Designing a minibinder against a DUF218 domain-containing protein

The surface covered by the binder was a mostly helical face of a DUF218 domain-containing protein from an Oscillospiraceae bacterium. It offered a hydrophobic stretch edged by basic side chains and, alongside, a polar region carrying both charges. All structures and binding outcomes here were computed, and none was measured.

Target sequence: MTVCMAAGASGAAAAPPEGAVVVVLGSKVNGSVPSADLWARIGAASRYLKAHPGAVCVACGGQGAGESVPEASAIRDALVRDGVAPARILTEEASATTRENLKNALRVIDSRGLSRTLAVVTDEYHEFRACSLARSLGARPCAVPARTPWYILSACWAREVLALTKYFLVPG

Starting binder: DAQTVRDFFHYLDTDDPTTVGEFRRYLEAFLRAARRLRRAGAVPDRPRFLAFYLVARAVHRAMFG

In silico complex, binder last:
Amino acid sequence: MTVCMAAGASGAAAAPPEGAVVVVLGSKVNGSVPSADLWARIGAASRYLKAHPGAVCVACGGQGAGESVPEASAIRDALVRDGVAPARILTEEASATTRENLKNALRVIDSRGLSRTLAVVTDEYHEFRACSLARSLGARPCAVPARTPWYILSACWAREVLALTKYFLVPG
Amino acid sequence: DAQTVRDFFHYLDTDDPTTVGEFRRYLEAFLRAARRLRRAGAVPDRPRFLAFYLVARAVHRAMFG
Repeated sequence: MTVCMAAGASGAAAAPPEGAVVVVLGSKVNGSVPSADLWARIGAASRYLKAHPGAVCVACGGQGAGESVPEASAIRDALVRDGVAPARILTEEASATTRENLKNALRVIDSRGLSRTLAVVTDEYHEFRACSLARSLGARPCAVPARTPWYILSACWAREVLALTKYFLVPG
Repeated sequence: DAQTVRDFFHYLDTDDPTTVGEFRRYLEAFLRAARRLRRAGAVPDRPRFLAFYLVARAVHRAMFG
């Protein structure tokens, strides 16, 4: 395996254009504490936001079963704790699906006059479907992948295969 | 059984972490419900649903034998 494959997989050759809005897709919060998967997404988002000081972020995700706070607020709080200025972080706290995350994020982006060029932060296995959904909603996405925790990867990957199959075969 | 199919499709629309056990439970419930609906002739959008069902069955076979 070569350095070129690793660099290409990281998206270095397809770095988001200047002015891209970071969109962090929601993931599981246990009570009020991000899961390992959500921490991976938060880490990827923090690194990108620090490397691009002018970028604004939309944190996504409502409150699901076993969660005492919206996923978006957990993301925002963790990013602030990690040193990202609160003024750079917007939230949408009403979504339960990937499509809803993106739709609601675009609503926030449009209301603020921000660019529909997106840096989408999610797990690397999920980036294809997430970016496909973003394009279908009229955005220009680029991937900022997070590394999926190894112990859930096979199940998450298998679920994503079926989600993609459904996405292409069963519209709506 | 139609509700079981809808529940599975909703589960697929989320990207929260899942475990092998949870995935197996959802997938097996779907496969049972889909088989019952096919026998009863109550399969909506027959060609697309059948295609999806066959992929789901193949994934189950690959992961769980």

The binder had 65 residues and three helices. Its first and third helices gathered around the target's Leu162, while the loop after the first helix reached toward the target's Lys28, Arg41 and His126. Each step was compared with the current lead, initially this starting design.

Step 1. V20R left predicted affinity essentially unchanged. Val20, in the binder's second helix, only grazed the target's Ser154 and Ala155, and arginine merely brushed Ala155. The longer, charged side chain found no partner, and the starting design remained the current lead.

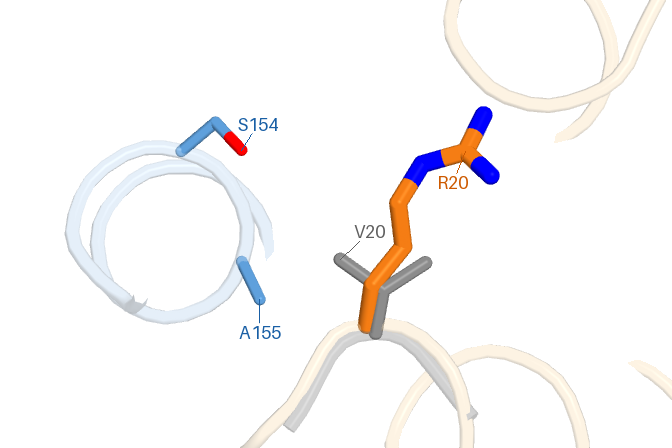
V20R beside the target's Ser154 and Ala155, with the old side chain gray, the new one orange and target residues blue. Throughout, dashed lines are the polar contacts of just the one model drawn; the text counts only contacts that most of the models share.

Step 2. D16K/Y26P produced a large predicted gain. Asp16, in the binder's loop, had sat near the target's Glu67 and Glu71, acid against acid; lysine formed salt bridges with both. The backbone at binder Leu12 and Thr14 also gained hydrogen bonds to the target's Arg129. Position 26, in the second helix, made no consistent contact as tyrosine or proline. Turning repulsion into attraction was a plausible explanation, but neither substitution was tested alone. Both entered the current lead.

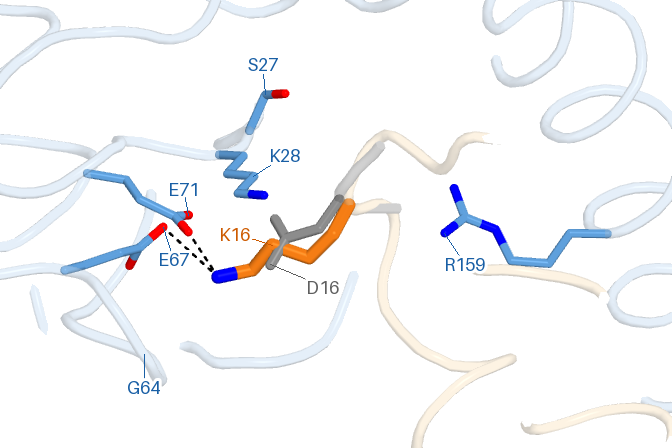
D16K with the target's Lys28, Glu67, Glu71 and Arg159.

Step 3. K16Y was expected to reduce affinity sharply. Tyrosine lay against the target's Glu71 and hydrogen-bonded to it, but the salt bridges were gone, as were the binder's backbone bonds to the target's Arg129. A neutral hydrogen-bond donor seemed a poor replacement for a positive charge, and Lys16 stayed.

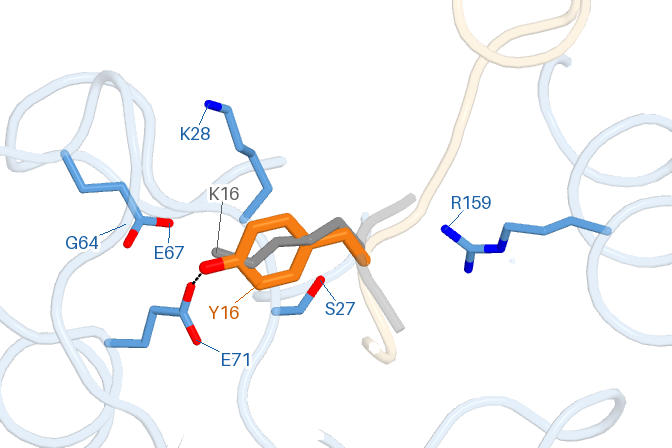
K16Y with the target's Glu67, Glu71 and Arg159.

Step 4. V55R gave a predicted gain. In the binder's third helix, Val55 had rested against the target's Thr165. Arginine kept that contact, added a hydrogen bond to it and reached the target's Leu162. Its long hydrocarbon stem and polar tip probably suited a spot where hydrophobic and polar surface met. Arg55 joined the current lead.

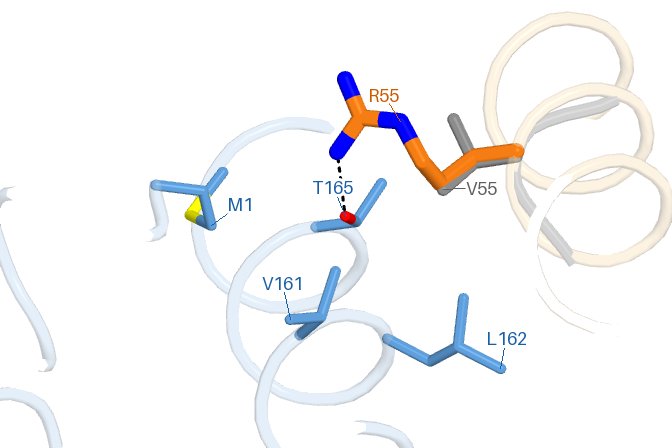
V55R with the target's Val161, Leu162 and Thr165.

Step 5. With K16N, the outcome was a predicted loss. Asparagine preserved the backbone hydrogen bond to the target's Arg159 but could not form salt bridges with its Glu67 and Glu71. Next door, binder Asp15 lost its own salt bridge to Arg159. The missing positive charge was again the likely cause, and lysine was retained.

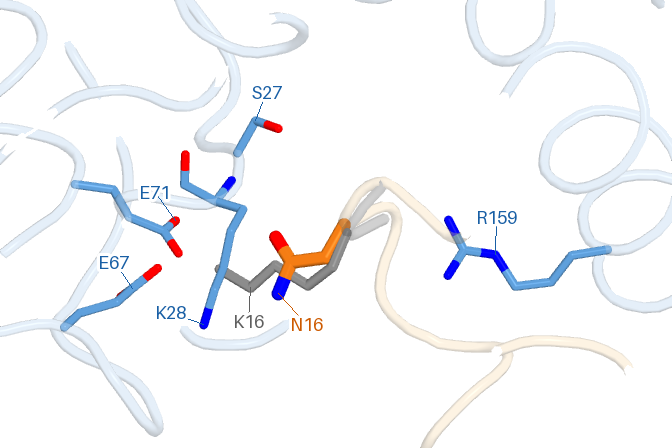
K16N with the target's Glu67, Glu71 and Arg159.

Step 6. A56I brought a large predicted loss. Both side chains, in the binder's third helix, touched the target's Leu162, but with isoleucine the binder's backbone bonds to the target's Arg129 disappeared, along with the bond from binder Asp15 to target Tyr125. The branched side chain may have been too bulky, nudging the binder out of position. Ala56 stayed.

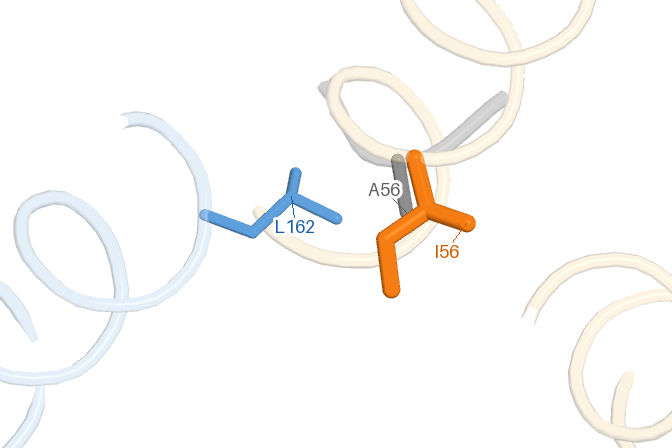
A56I beside the target's Leu162.

Step 7. R48N was expected to reduce affinity. Arg48, in the binder's third helix, had leaned on the target's Leu169; asparagine did too, and added a hydrogen bond to its backbone. Farther off, binder Asp15 lost its salt bridge to the target's Arg159. The local contacts did not explain the result, and the substitution was dropped.

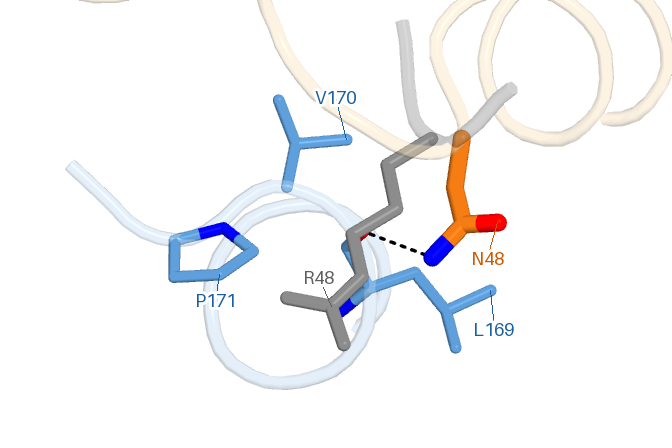
R48N with the target's Leu169, Val170 and Pro171.

Step 8. L12K led to a large predicted loss. Leu12, in the binder's first helix, had nestled among the target's Arg159, Leu162, Ala163 and Lys166. With lysine, the complex could not be modelled reliably, so no new contacts could be read. Removing a fitted hydrophobic side chain and placing a positive charge among basic neighbours could both have hurt. Leucine was kept.

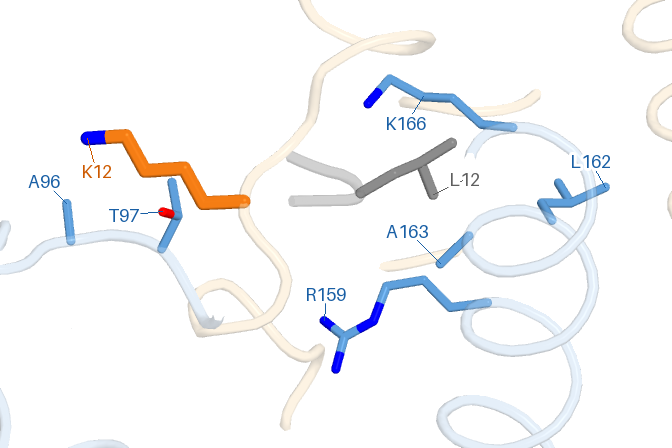
L12K, laid onto the earlier design's pose, with the target's Arg159, Leu162, Ala163 and Lys166.

Step 9. For F8Y/F9Y, the result was a predicted loss. In the binder's first helix, position 8 still met the target's Leu162 and position 9 its Lys166, but binder Leu12 lost its backbone bond to the target's Arg129. The added hydroxyls found no hydrogen-bond partners on the target. Their separate effects were unknown, and both phenylalanines stayed.

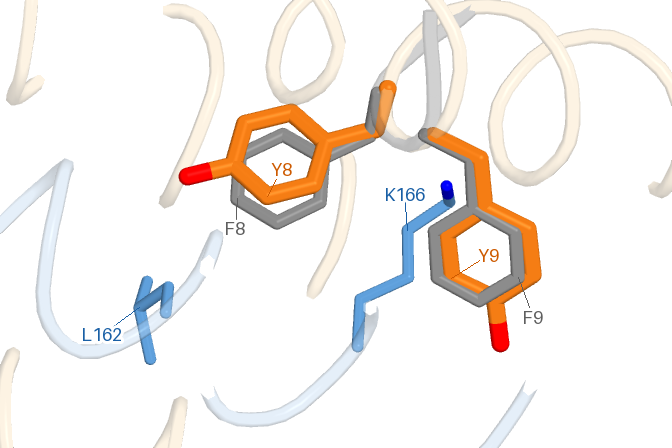
F8Y/F9Y with the target's Leu162 and Lys166.

Step 10. F9Y/Y11F was expected to reduce affinity greatly. In the same helix, binder Tyr9 extended its contact from the target's Lys166 to Val170, while binder Phe11 stayed against the target's Arg159 and gained a backbone bond to it. However, binder Leu12 lost touch with Arg159, and the backbone bonds to the target's Arg129 vanished. This suggested a shifted helix, though neither substitution could be blamed alone. The pair was discarded.

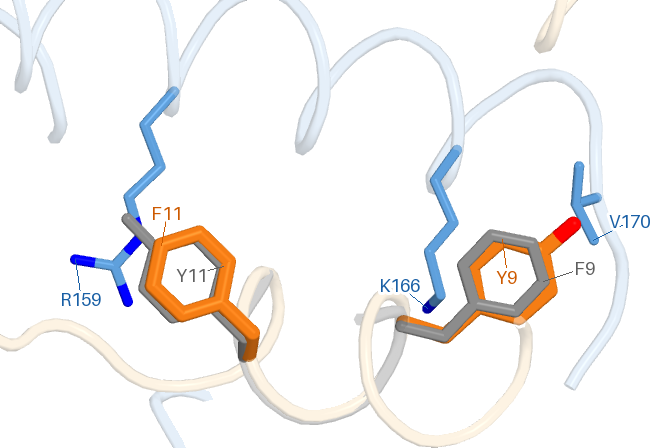
F9Y/Y11F with the target's Arg159, Lys166 and Val170.

Step 11. A large predicted loss followed V59D. Val59, in the binder's third helix, had sat against the target's Leu162, whereas aspartate only skimmed the target's Ala158, Val161 and Leu162. A carboxylate on this hydrophobic surface would give up water with no opposite charge to compensate, which probably explained the result. Valine remained.

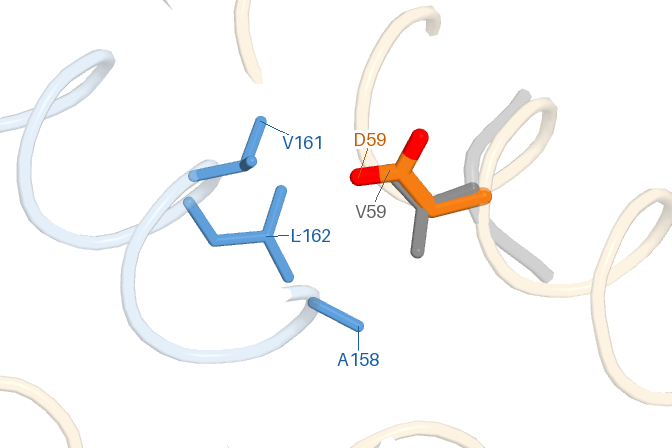
V59D with the target's Ala158, Val161 and Leu162.

Step 12. K16Y, now tried with Arg55 in place, again gave a large predicted loss. Tyrosine hydrogen-bonded to the target's Glu71 at the cost of the salt bridges, and binder Asp15 lost its links to the target's Tyr125 and Arg159. The current lead was unchanged.

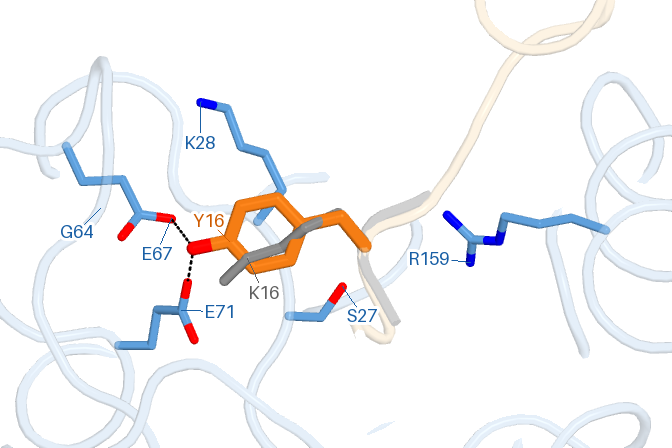
K16Y with the target's Lys28, Glu67, Glu71 and Arg159.

Step 13. V20S was expected to enhance affinity. Like valine, serine in the binder's second helix made only glancing contact with the target's Ser154 and Ala155. Elsewhere, binder Met63 gained contact with the target's Ala155, while binder Phe23 drew away from its Leu162. A smaller side chain may have let the binder settle differently, but the contacts offered no clear explanation. Ser20 was carried into the current lead.

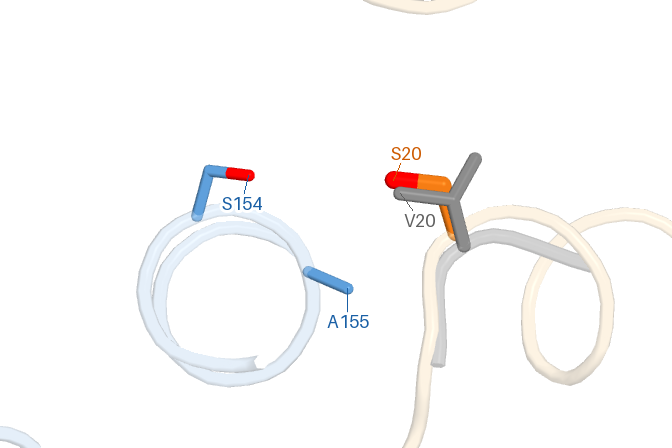
V20S beside the target's Ser154 and Ala155.

Step 14. D15A caused a large predicted loss. From the binder's loop, Asp15 had formed salt bridges with the target's Arg41 and Arg159 and hydrogen bonds with its Tyr125 and His126. Alanine managed only backbone bonds to the target's Arg41 and Thr98. The carboxylate's network apparently outweighed any repulsion from the target's nearby Glu160, and aspartate was kept.

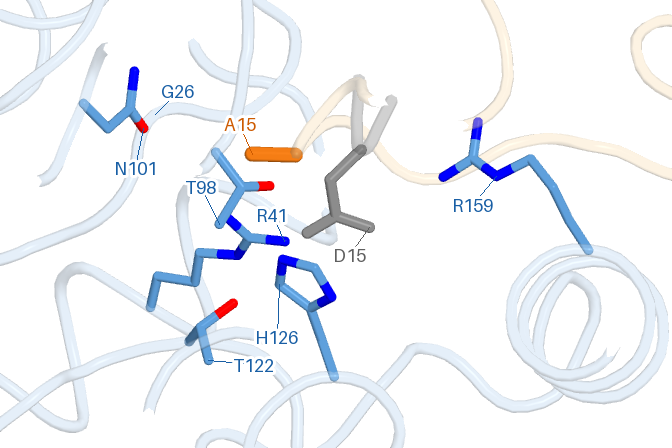
D15A with the target's Arg41, Thr98, His126 and Arg159.

Step 15. F52Y was expected to reduce affinity substantially. In the binder's third helix, either ring lay against the target's Leu162, Thr165 and Lys166, and tyrosine added a hydrogen bond to the Leu162 backbone. Yet binder Leu12 parted from the target's Lys166, and binder Arg48 from its Leu169. Making room for the hydroxyl may have disturbed the surrounding fit. Phe52 stayed.

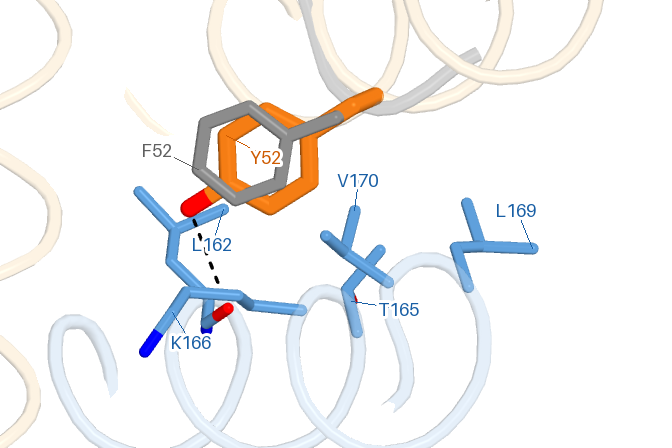
F52Y with the target's Leu162, Thr165, Lys166 and Leu169.

Step 16. K16N, revisited with Ser20 in place, was once more a predicted loss. In this lead, binder Lys16 formed a salt bridge with the target's Glu71 alone. Asparagine traded it for a hydrogen bond to the backbone of the target's Lys28, which seemed insufficient compensation. Lysine was retained.

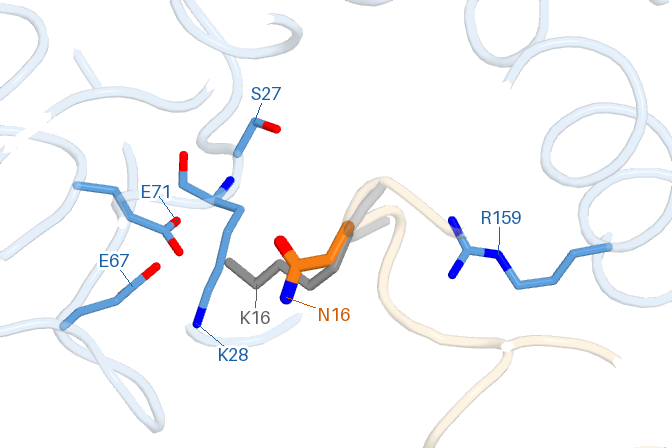
K16N with the target's Lys28, Glu71 and Arg159.

Step 17. D13G resulted in a predicted loss. At the end of the binder's first helix, glycine kept the backbone bond to the target's Thr98 but gave up aspartate's contact with the target's Thr97 and salt bridge to its Lys166. The lost charge pair, perhaps with added backbone flexibility, was a likely cause. Asp13 remained.

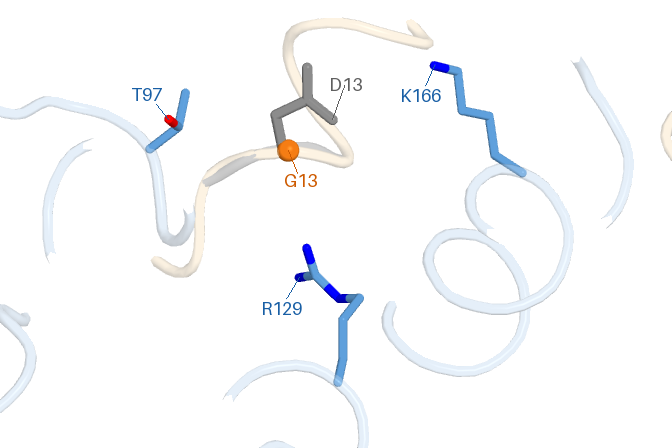
D13G with the target's Thr97, Arg129 and Lys166.

Step 18. L12A was expected to reduce affinity severely. As with lysine at this first-helix position, no dependable arrangement of the complex emerged. Alanine introduced no charge, so the two variants together suggested that leucine's hydrophobic bulk against the target's Leu162 and Ala163 was what mattered. The substitution was not kept.

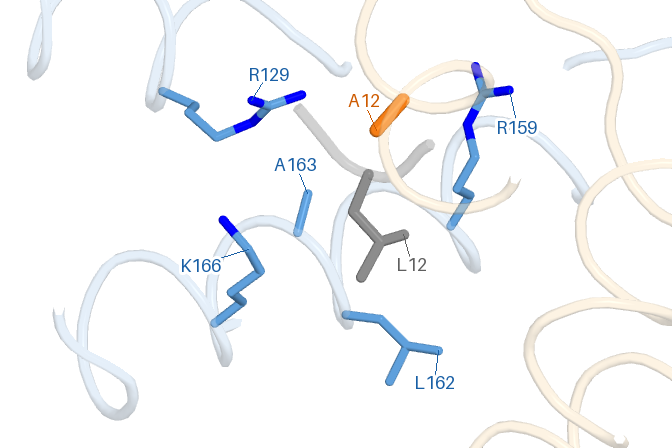
L12A, laid onto the earlier design's pose, with the target's Arg159, Leu162, Ala163 and Lys166.

The best design overall was the lead from step 13, carrying D16K/V20S/Y26P/V55R. It showed a large predicted gain over the start, and its interface was modelled with confidence.

Final binder: DAQTVRDFFHYLDTDKPTTSGEFRRPLEAFLRAARRLRRAGAVPDRPRFLAFYLRARAVHRAMFG

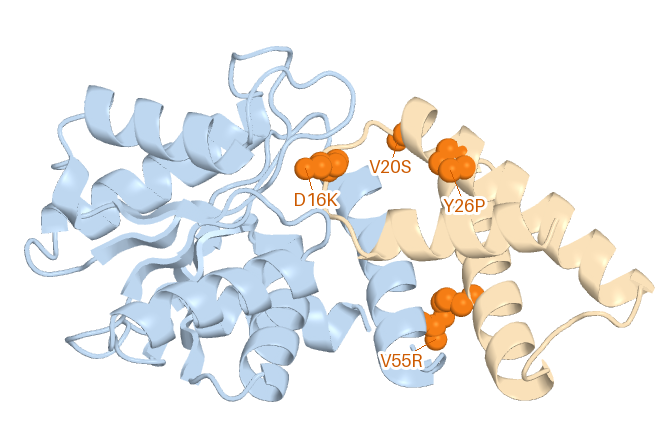
The whole final complex, with the target pale blue, the binder pale orange and the side chains that differ from the start as orange spheres.

For this target, the predictions favored a close hydrophobic fit around its Leu162: on the binder, leucine at 12, phenylalanine at 52, a small alanine at 56 and a nonpolar valine at 59. At the edge of that patch, they favored arginine at binder position 55, bonded to the target's Thr165.

They also favored matched charges: binder Asp13 facing the target's Lys166, binder Asp15 between the target's Arg41 and Arg159, and binder Lys16 beside the target's Glu71. Serine at binder position 20 and arginine at 48 were preferred for less clear reasons, while Pro26 was carried along without a separate test.

The changes to avoid, by these predictions, were charge at binder positions 12 or 59, shrinking 12, enlarging 56, adding a hydroxyl at 52, neutralizing 13, 15 or 16, and the paired aromatic swaps in the first helix. A new hydrogen bond was no guarantee of a predicted gain, especially when it came at the expense of a salt bridge or the surrounding fit.